# Fitting a helical minibinder to a celery lipid-transfer protein

The binder covers a mostly helical, glycine-rich surface on the non-specific lipid-transfer protein of celery, Apium graveolens. Leucine and valine provide nonpolar patches there, and lysines add positive charge.

Target sequence: LTCGQVTGKLGGCLGYLKGGGYPSPACCGGVKGLNSLAKTPADRKQACACLKTLAGSVKGINYGAASALPGKCGIRIPYPISPSTDCSRVN

The binder has 65 residues and meets this surface with two helices.

Starting sequence: SLEELREEVRQTIEGQRQVRELIREAEEDGDEIATRKLKKIFTEQQEYFKELLRELRAAEIRHNQ

Folding the sequences together gives this model.
């Protein structure tokens, strides 16, 4: 599992993450795909680390929008999109 | 399924476009650390995209038989 795979799932979400509003169907589909991709605890820790790296590298993320994303898509995500996430607690 | 693979390809294309823009922004800002991290992500996206295209081609062949 690579960060290119992880960020590929969320490509449709970057506009939402920067601008807020409502996530597109492509964004929500990507979030669902990310959950399917990360099947083991090790995969989920890796995905968390990748999202942490992306969040730290992207200018202008609306972190309120990021925290609302799972609820707006109706999907549970065990790891938030934040540069401060503690990925060691992700199972 | 064939439609799931097509959607995955579309998402990966959009992700590559978005990461290219982020790289450009990081370069404009002189943020070399962010630039290096984003370029590594972009390379990995390209590798994953090649794998997806191979899978899509195979799925299209089965569908069209």
């Amino acid at each position: 599992l690579t960060c290119g795979q992880v960020t590929g799932k969320l490509g449709g979400c970057l506009g939402y993450l920067k601008g807020g509003g409502y996530p597109s169907p492509a964004c929500c589909g990507g979030v669902k795909g990310l959950n399917s991709l990360a099947k083991t605890p090790a995969d989920r820790k890796q995905a968390c680390a990748c999202l942490k790296t992306l969040a730290g590298s992207v200018k202008g993320i609306n972190y309120g929008a990021a925290s609302a994303l799972p609820g707006k898509c109706g999907i549970r995500i065990p790891y938030p999109i934040s540069p401060s996430t503690d990925c060691s607690r992700v199972n | 399924s064939l439609e799931e693979l097509r959607e995955e390809v579309r998402q990966t294309i959009e992700g590559q476009r978005q990461v290219r823009e982020l790289i450009r922004e990081a370069e404009e800002d002189g943020d070399e650390i962010a630039t290096r991290k984003l370029k590594k992500i972009f390379t990995e996206q390209q590798e994953y995209f090649k794998e997806l295209l191979r899978e899509l081609r195979a799925a299209e062949i089965r569908h069209n038989q």

All structures and binding outcomes here are computed, and none is measured in an assay. Each step edits the template, meaning the best design so far, and is compared with it. Residues belong to the binder unless marked as the target's.

## 1. Glu7Pro

Glu7, in the first helix, grazes target Ala26. With proline here, the binder is predicted to bind about as strongly, and the template stays. The variant has no reliable modelled placement, so any effect of proline's tendency to disturb helices is unclear.

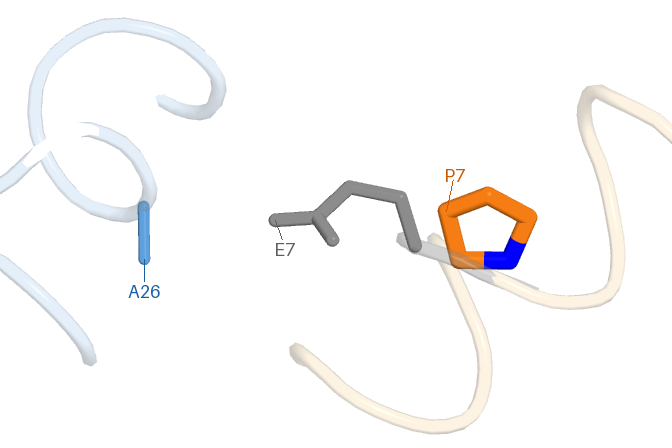
Glu7Pro near target Ala26, with the old side chain gray, the new one orange and the target's residues blue. Throughout, dashed lines are the polar contacts of just the one model drawn; the discussion ignores those that don't recur across predictions.

## 2. Glu14Leu/Leu38Tyr

Glu14 brushes target Gly11 and Gly12, while Leu38, in the second helix, rests on target Ser57. Following these edits, the complex shows impaired predicted binding, and both are dropped. No dependable arrangement emerges. Tyrosine may be too bulky for leucine's place, but neither edit is tested alone.

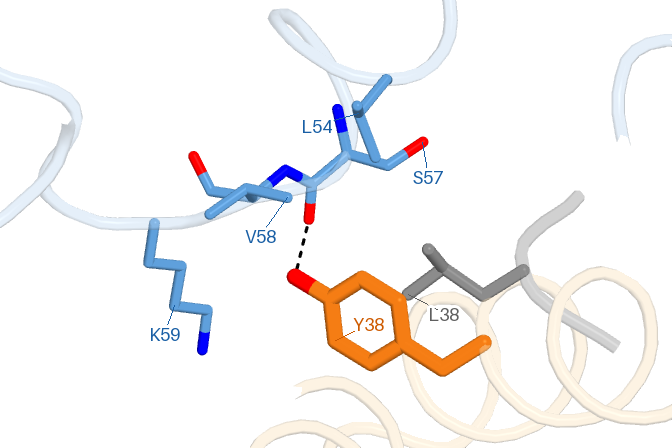
Leu38Tyr beside target Leu54, Ser57, Val58 and Lys59.

## 3. Glu14Tyr

This edit replaces only Glu14, at the edge of target Gly11 and Gly12. The prediction is a neutral change, which is not kept. The ring's position is uncertain, though the result suggests that this template does not depend on a negative charge here.

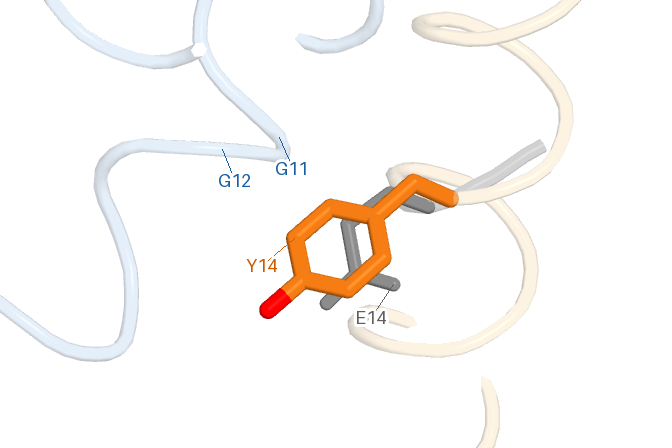
Glu14Tyr beside target Gly11 and Gly12.

## 4. Tyr48Glu

Tyr48, in the second helix, lies against target Gln5. If it becomes glutamate, the binder is expected to bind about as strongly, so tyrosine stays. An acid could in principle pair with nearby target Lys9, but the modelled complex is too uncertain to show this.

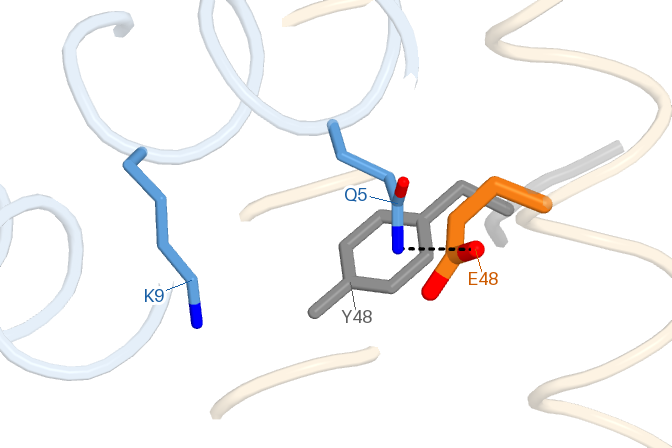
Tyr48Glu with target Gln5 and Lys9.

## 5. Lys37Thr

Lys37, also in the second helix, leans on target Thr53. Following its replacement by threonine, predicted binding is essentially unchanged, and the template stands. The shorter side chain only skims target Thr53 and Ser57, which suggests that the lysine's contact contributes little.

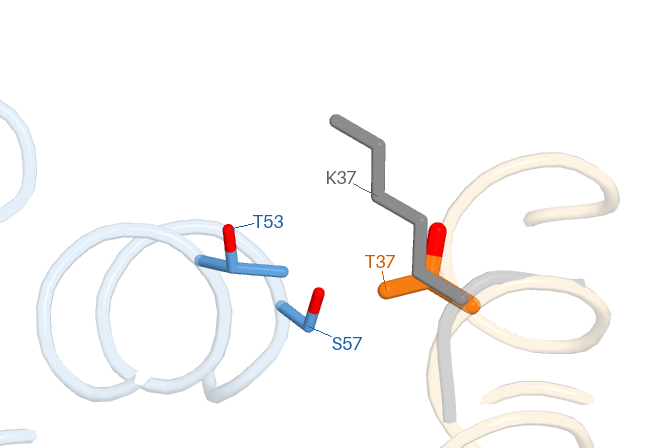
Lys37Thr with target Thr53 and Ser57.

## 6. Gln11Ile/Ile41Leu

Gln11, in the first helix, lightly touches target Gly8, Lys9, Ala26, Gly29 and Gly30. Ile41, in the second, sits against target Thr7. In sum, the pair is a predicted improvement and becomes the template.

Ile11 settles on target Lys9 and Gly29, and Leu41 meets target Leu54. Glu14 now rests on target Ala26, and Gln18 hydrogen-bonds to the backbone of target Gly12, while Glu44 and Gln45 lose contacts near the target's N-terminus. Closer nonpolar packing plausibly helps, although the credit cannot be divided between the edits.

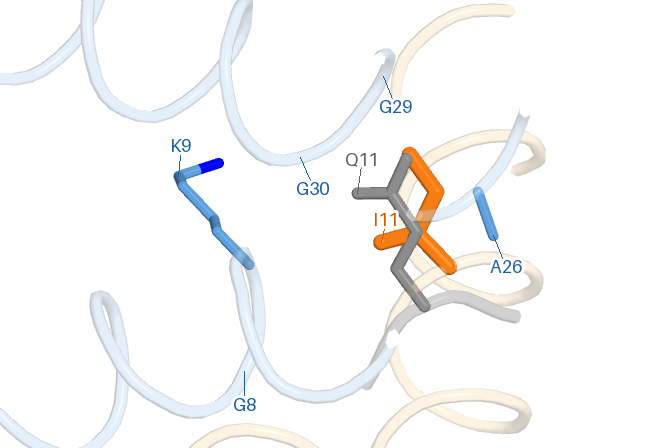
Gln11Ile among target Gly8, Lys9, Ala26, Gly29 and Gly30.

## 7. Val19Leu/Phe42Leu

Val19, in the first helix, just reaches target Leu14, and Phe42, in the second, has no lasting target contact. With leucine at both positions, the binder is predicted to bind less strongly, so neither is kept.

The leucines add no contact of their own. Gln18 shifts its backbone hydrogen bond from target Gly12 to Gly11, Ile11 leaves target Gly29, and Glu14 leaves target Ala26. Altered packing between the binder's helices may be changing how it sits.

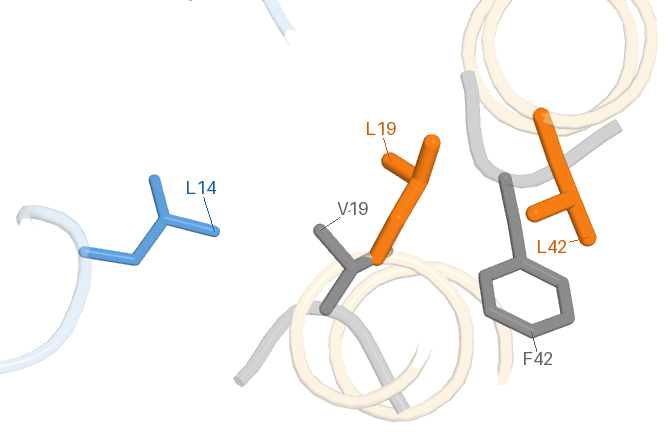
Val19Leu/Phe42Leu with target Leu14.

## 8. Gly15Glu/Glu44Asp

Gly15, in the first helix, makes light contact with target Gly11 and Gly12, as Glu44 does with target Cys3 and Gly4. Following these edits, the complex shows greatly impaired predicted binding, and the pair is discarded.

The binder can no longer be placed with confidence. Glycines let helices approach closely, so a glutamate at position 15 may hold them apart, though shortening Glu44 could also contribute.

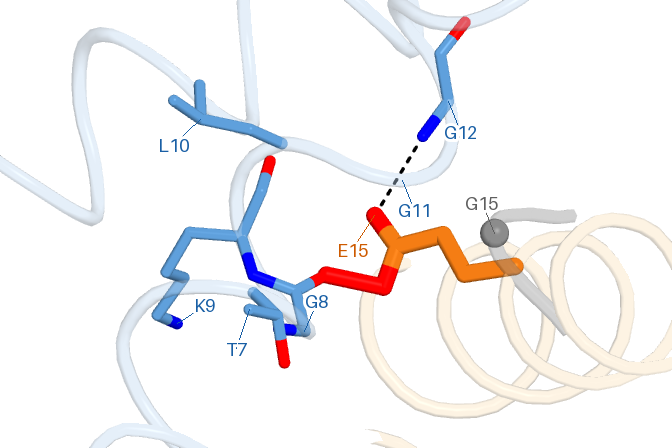
Gly15Glu against the target stretch from Thr7 to Gly12.

## 9. Glu8Trp/Val19Tyr

Glu8, in the first helix, forms a salt bridge with target Lys9, and Val19 grazes target Leu14. Making both aromatic is a predicted setback, and the template stays.

Trp8 spreads over target Lys9, Gly29, Gly30 and Gly33. Tyr19 meets target Thr7 and Leu54, hydrogen-bonding to the threonine. However, the salt bridge goes, along with the Ile11 contact with target Gly29, the Glu14 contact with target Ala26 and the Gln18 hydrogen bond to target Gly12. The rings seem to gain their contacts at the expense of the surrounding fit.

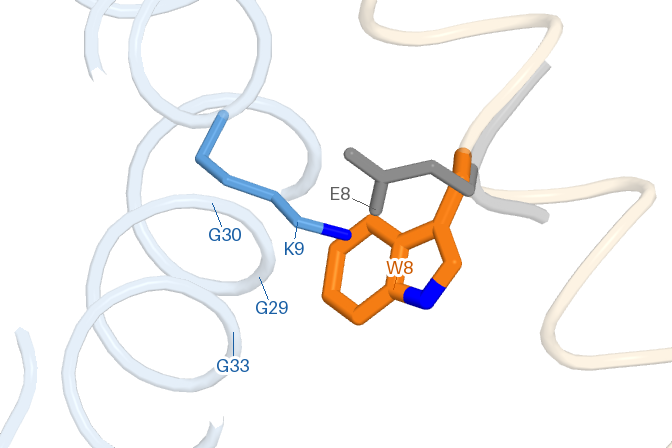
Glu8Trp with target Lys9, Gly29, Gly30 and Gly33.

## 10. Glu8Gln

Glu8, the charged partner of target Lys9, now becomes an amide of similar size. The edited binder is expected to bind about as strongly and is not carried forward. Gln8 hydrogen-bonds to the same lysine, so a neutral polar partner appears to be enough.

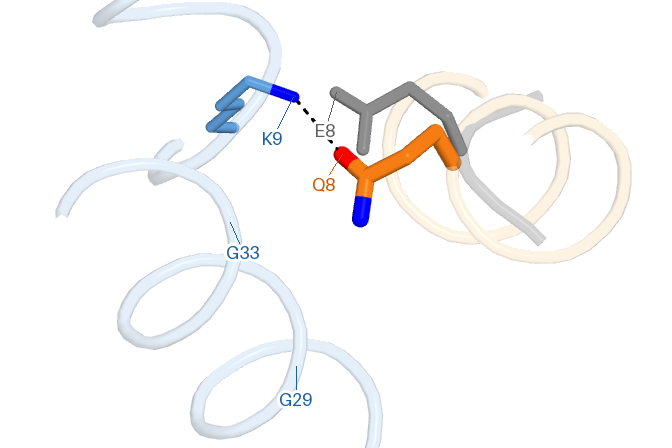
Glu8Gln with target Lys9, Gly29 and Gly33.

## 11. Ile11Leu

Ile11 nestles against target Lys9 and Gly29. Following the swap to its isomer leucine, predicted binding is severely impaired, so isoleucine stays.

No trustworthy placement is available to explain the loss. Isoleucine branches at the side-chain carbon nearest the backbone and leucine one carbon farther out, so this site probably depends on shape as well as hydrophobicity.

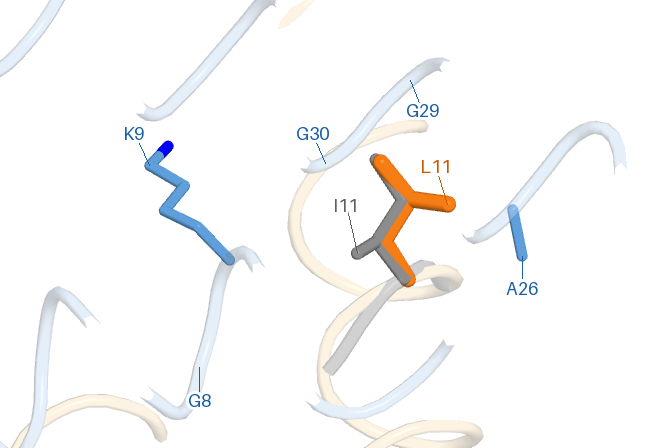
Ile11Leu among target Gly8, Lys9, Ala26, Gly29 and Gly30.

## 12. Thr12Asn/Tyr48Asn

Thr12, in the first helix, skims target Gly8, while Tyr48 now covers target Gly4, Gln5 and Gly8. The computed result is an improvement, and both edits enter the template.

Asn12 still only skims target Gly8, and Asn48 stays against target Gly4 and Gln5. Ile11 loses its packing with target Lys9, and Gln45 its hydrogen bond to the backbone of target Thr7. These contacts do not explain the gain.

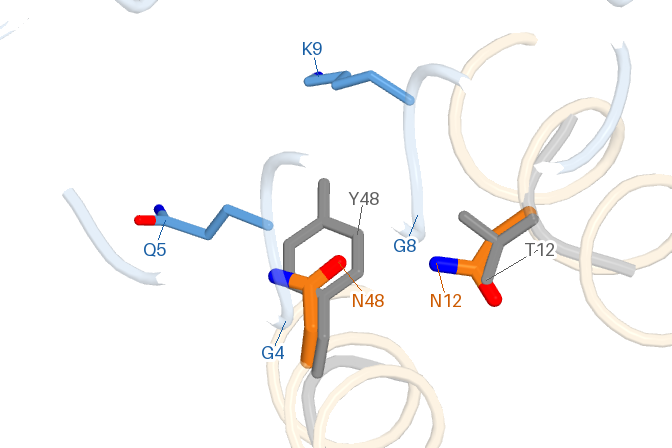
Thr12Asn/Tyr48Asn with target Gly4, Gln5, Gly8 and Lys9.

## 13. Glu14Asp/Glu25Asp

Glu14 rests on target Ala26, and Glu25, farther along the first helix, forms a salt bridge with target Lys18. If both become aspartate, the binder is predicted to bind less strongly, so the glutamates remain.

Asp14 only brushes target Gly12 and Ala26, and Asp25 has no stable partner on the target. Charge is preserved, so the likely cost is shorter reach or aspartate's poorer fit in helices, at either position or both.

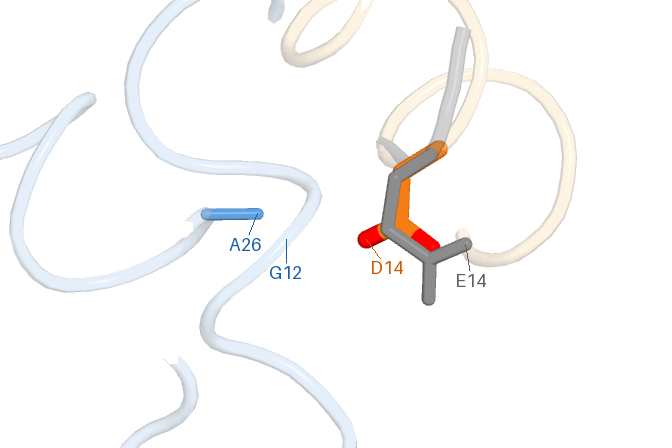
Glu14Asp beside target Gly12 and Ala26.

## 14. Leu22Val

Leu22, in the first helix, presses on target Leu14, Lys18 and Val58. Following the edit to valine, the complex shows greatly improved predicted binding, and this variant becomes the template.

Val22 keeps target Leu14 and Val58 but gives up the lysine. Elsewhere, Ile11 regains target Lys9 and Ala34 meets target Ser57. The smaller side chain may let both helices settle closer while still covering the nonpolar patch.

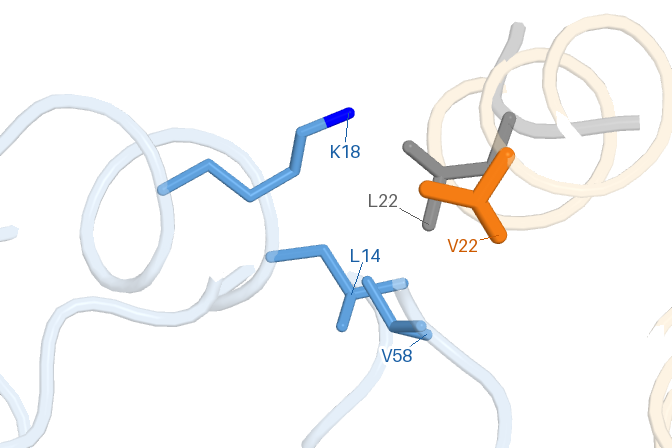
Leu22Val with target Leu14, Lys18 and Val58.

## 15. Asn48Tyr

Asn48, lying on target Gly4 and Gln5, returns to tyrosine. This amounts to a neutral change in predicted binding, and asparagine stays. Tyr48 keeps those contacts and adds a hydrogen bond to target Lys9 without evident benefit. That cautions against crediting Asn48 alone for step 12.

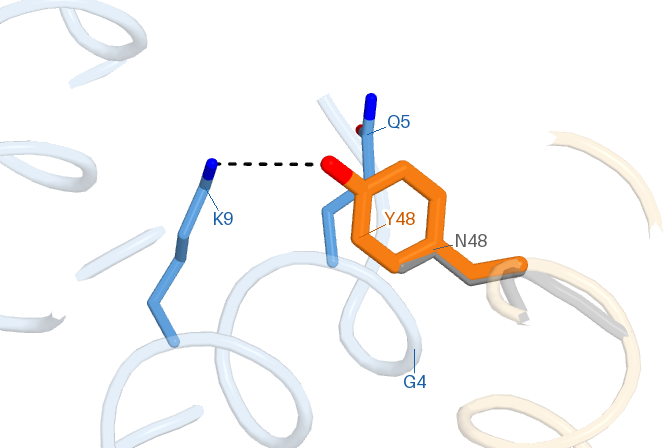
Asn48Tyr with target Gly4, Gln5 and Lys9.

## 16. Ile13Glu/Leu41Met

Ile13, in the first helix, makes no persistent target contact, while Leu41 lies against target Leu54. With both edited, the binder is expected to bind about as strongly, and the template is retained.

Glu13 also stays off the target. Flexible Met41 reaches target Cys3, Thr7, Thr53 and Leu54, and Lys37 and Gln45 gain contacts, while Asn48 leaves target Gly4. The cost of ordering a long side chain may offset the extra packing.

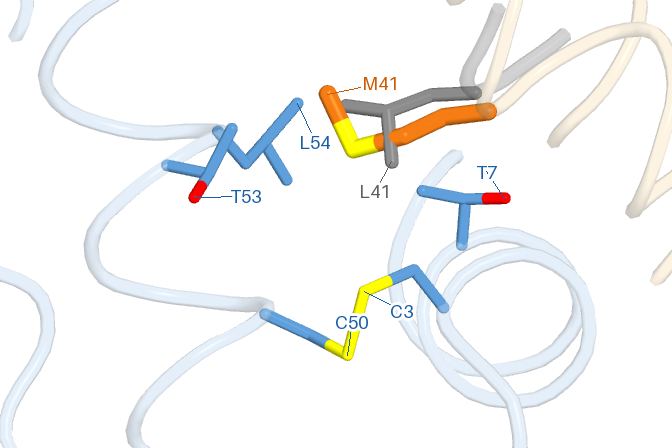
Leu41Met among target Cys3, Thr7, Cys50, Thr53 and Leu54.

## 17. Gly15His/Asn48Tyr

Gly15 sits lightly against target Gly11 and Gly12, and Asn48 contacts target Gly4 and Gln5. The pair is a large predicted setback and is not kept.

His15 lies across target Gly8, Lys9, Gly11 and Gly12 and hydrogen-bonds to the backbone of target Gly8 and Ala26. Tyr48 touches target Gln5 and bonds to target Lys9. Meanwhile, Ile11 loses target Lys9 and Gly30, and Gln45 loses target Thr7. Since Asn48Tyr alone is neutral, histidine is the likely cause, perhaps acting as a wedge, as glutamate may in step 8.

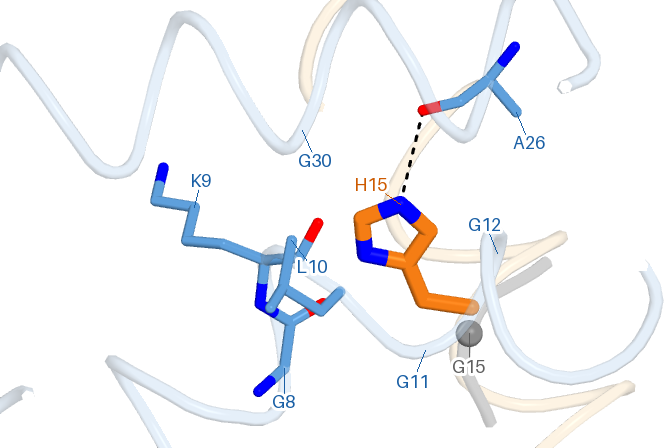
Gly15His with target Gly8 through Gly12, Ala26 and Gly30.

## 18. Asn12Leu/Leu41Met

Asn12 grazes target Gly8, and Leu41 rests on target Leu54. Following these edits, predicted binding is about unchanged, so neither is adopted.

Leu12 sits more firmly on target Gly8, and Met41 again spans target Cys3, Thr7, Thr53 and Leu54. Gln18 and Gln45 gain contacts, but Ile11 loses target Lys9 and Gly30, and Asn48 loses target Gly4. The gains and losses may cancel.

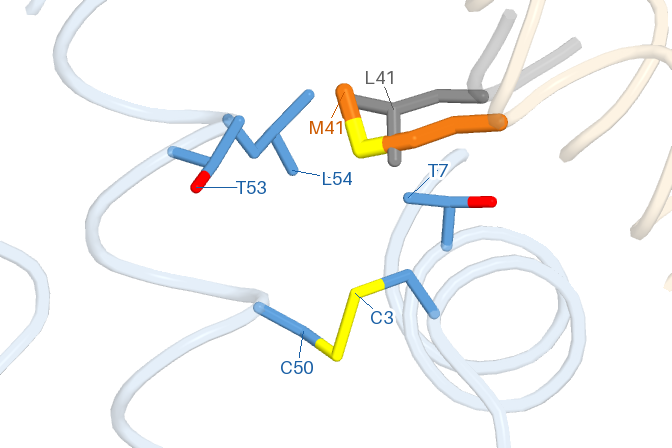
Leu41Met with target Cys3, Thr7, Cys50, Thr53 and Leu54.

## What this target wants from a binder

The best design is the template from step 14, carrying Gln11Ile/Thr12Asn/Leu22Val/Ile41Leu/Tyr48Asn. Its predicted binding is far better than the starting design's, and its interface is modelled with confidence.

Final sequence: SLEELREEVRINIEGQRQVREVIREAEEDGDEIATRKLKKLFTEQQENFKELLRELRAAEIRHNQ

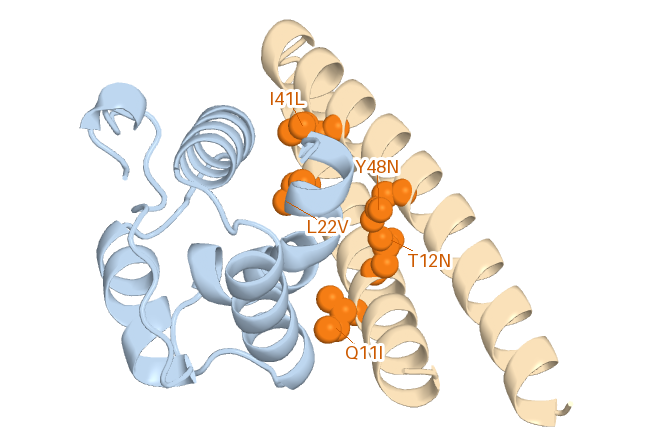
The final complex, with the target pale blue, the binder pale orange and side chains that differ from the start as orange spheres.

The predictions favor a close fit between the first helix and the target's glycine-rich face. Single edits support compact, beta-branched nonpolar side chains: Ile11 on target Lys9, Gly29 and Gly30, and Val22 on target Leu14 and Val58. Between them, glycine is favored at position 15, and Gln18 hydrogen-bonds to the backbone of target Gly12, Leu14 and Gly15.

Around this core, the models favor polar side chains with enough reach. Glu8, Glu25 and Asp29 pair with target Lys9, Lys18 and Lys59 respectively, although glutamine also serves at position 8, and Glu14 rests on target Ala26.

On the second helix, Ala34 and Leu38 cover target Ser57, Leu41 meets target Leu54, and Gln45 lies on target Thr7 and Gly8. Position 41 appears to tolerate methionine, and position 48 takes asparagine or tyrosine over target Gly4 and Gln5.

The predictions argue against leucine at positions 11 and 22 and bulk at position 15. As paired edits, they also disfavor aspartates at 14 and 25, aromatic rings at 8 and 19, leucines at 19 and 42, and leucine at 14 with tyrosine at 38. Added contacts tend to bring no predicted benefit when they disturb the close fit of the first helix.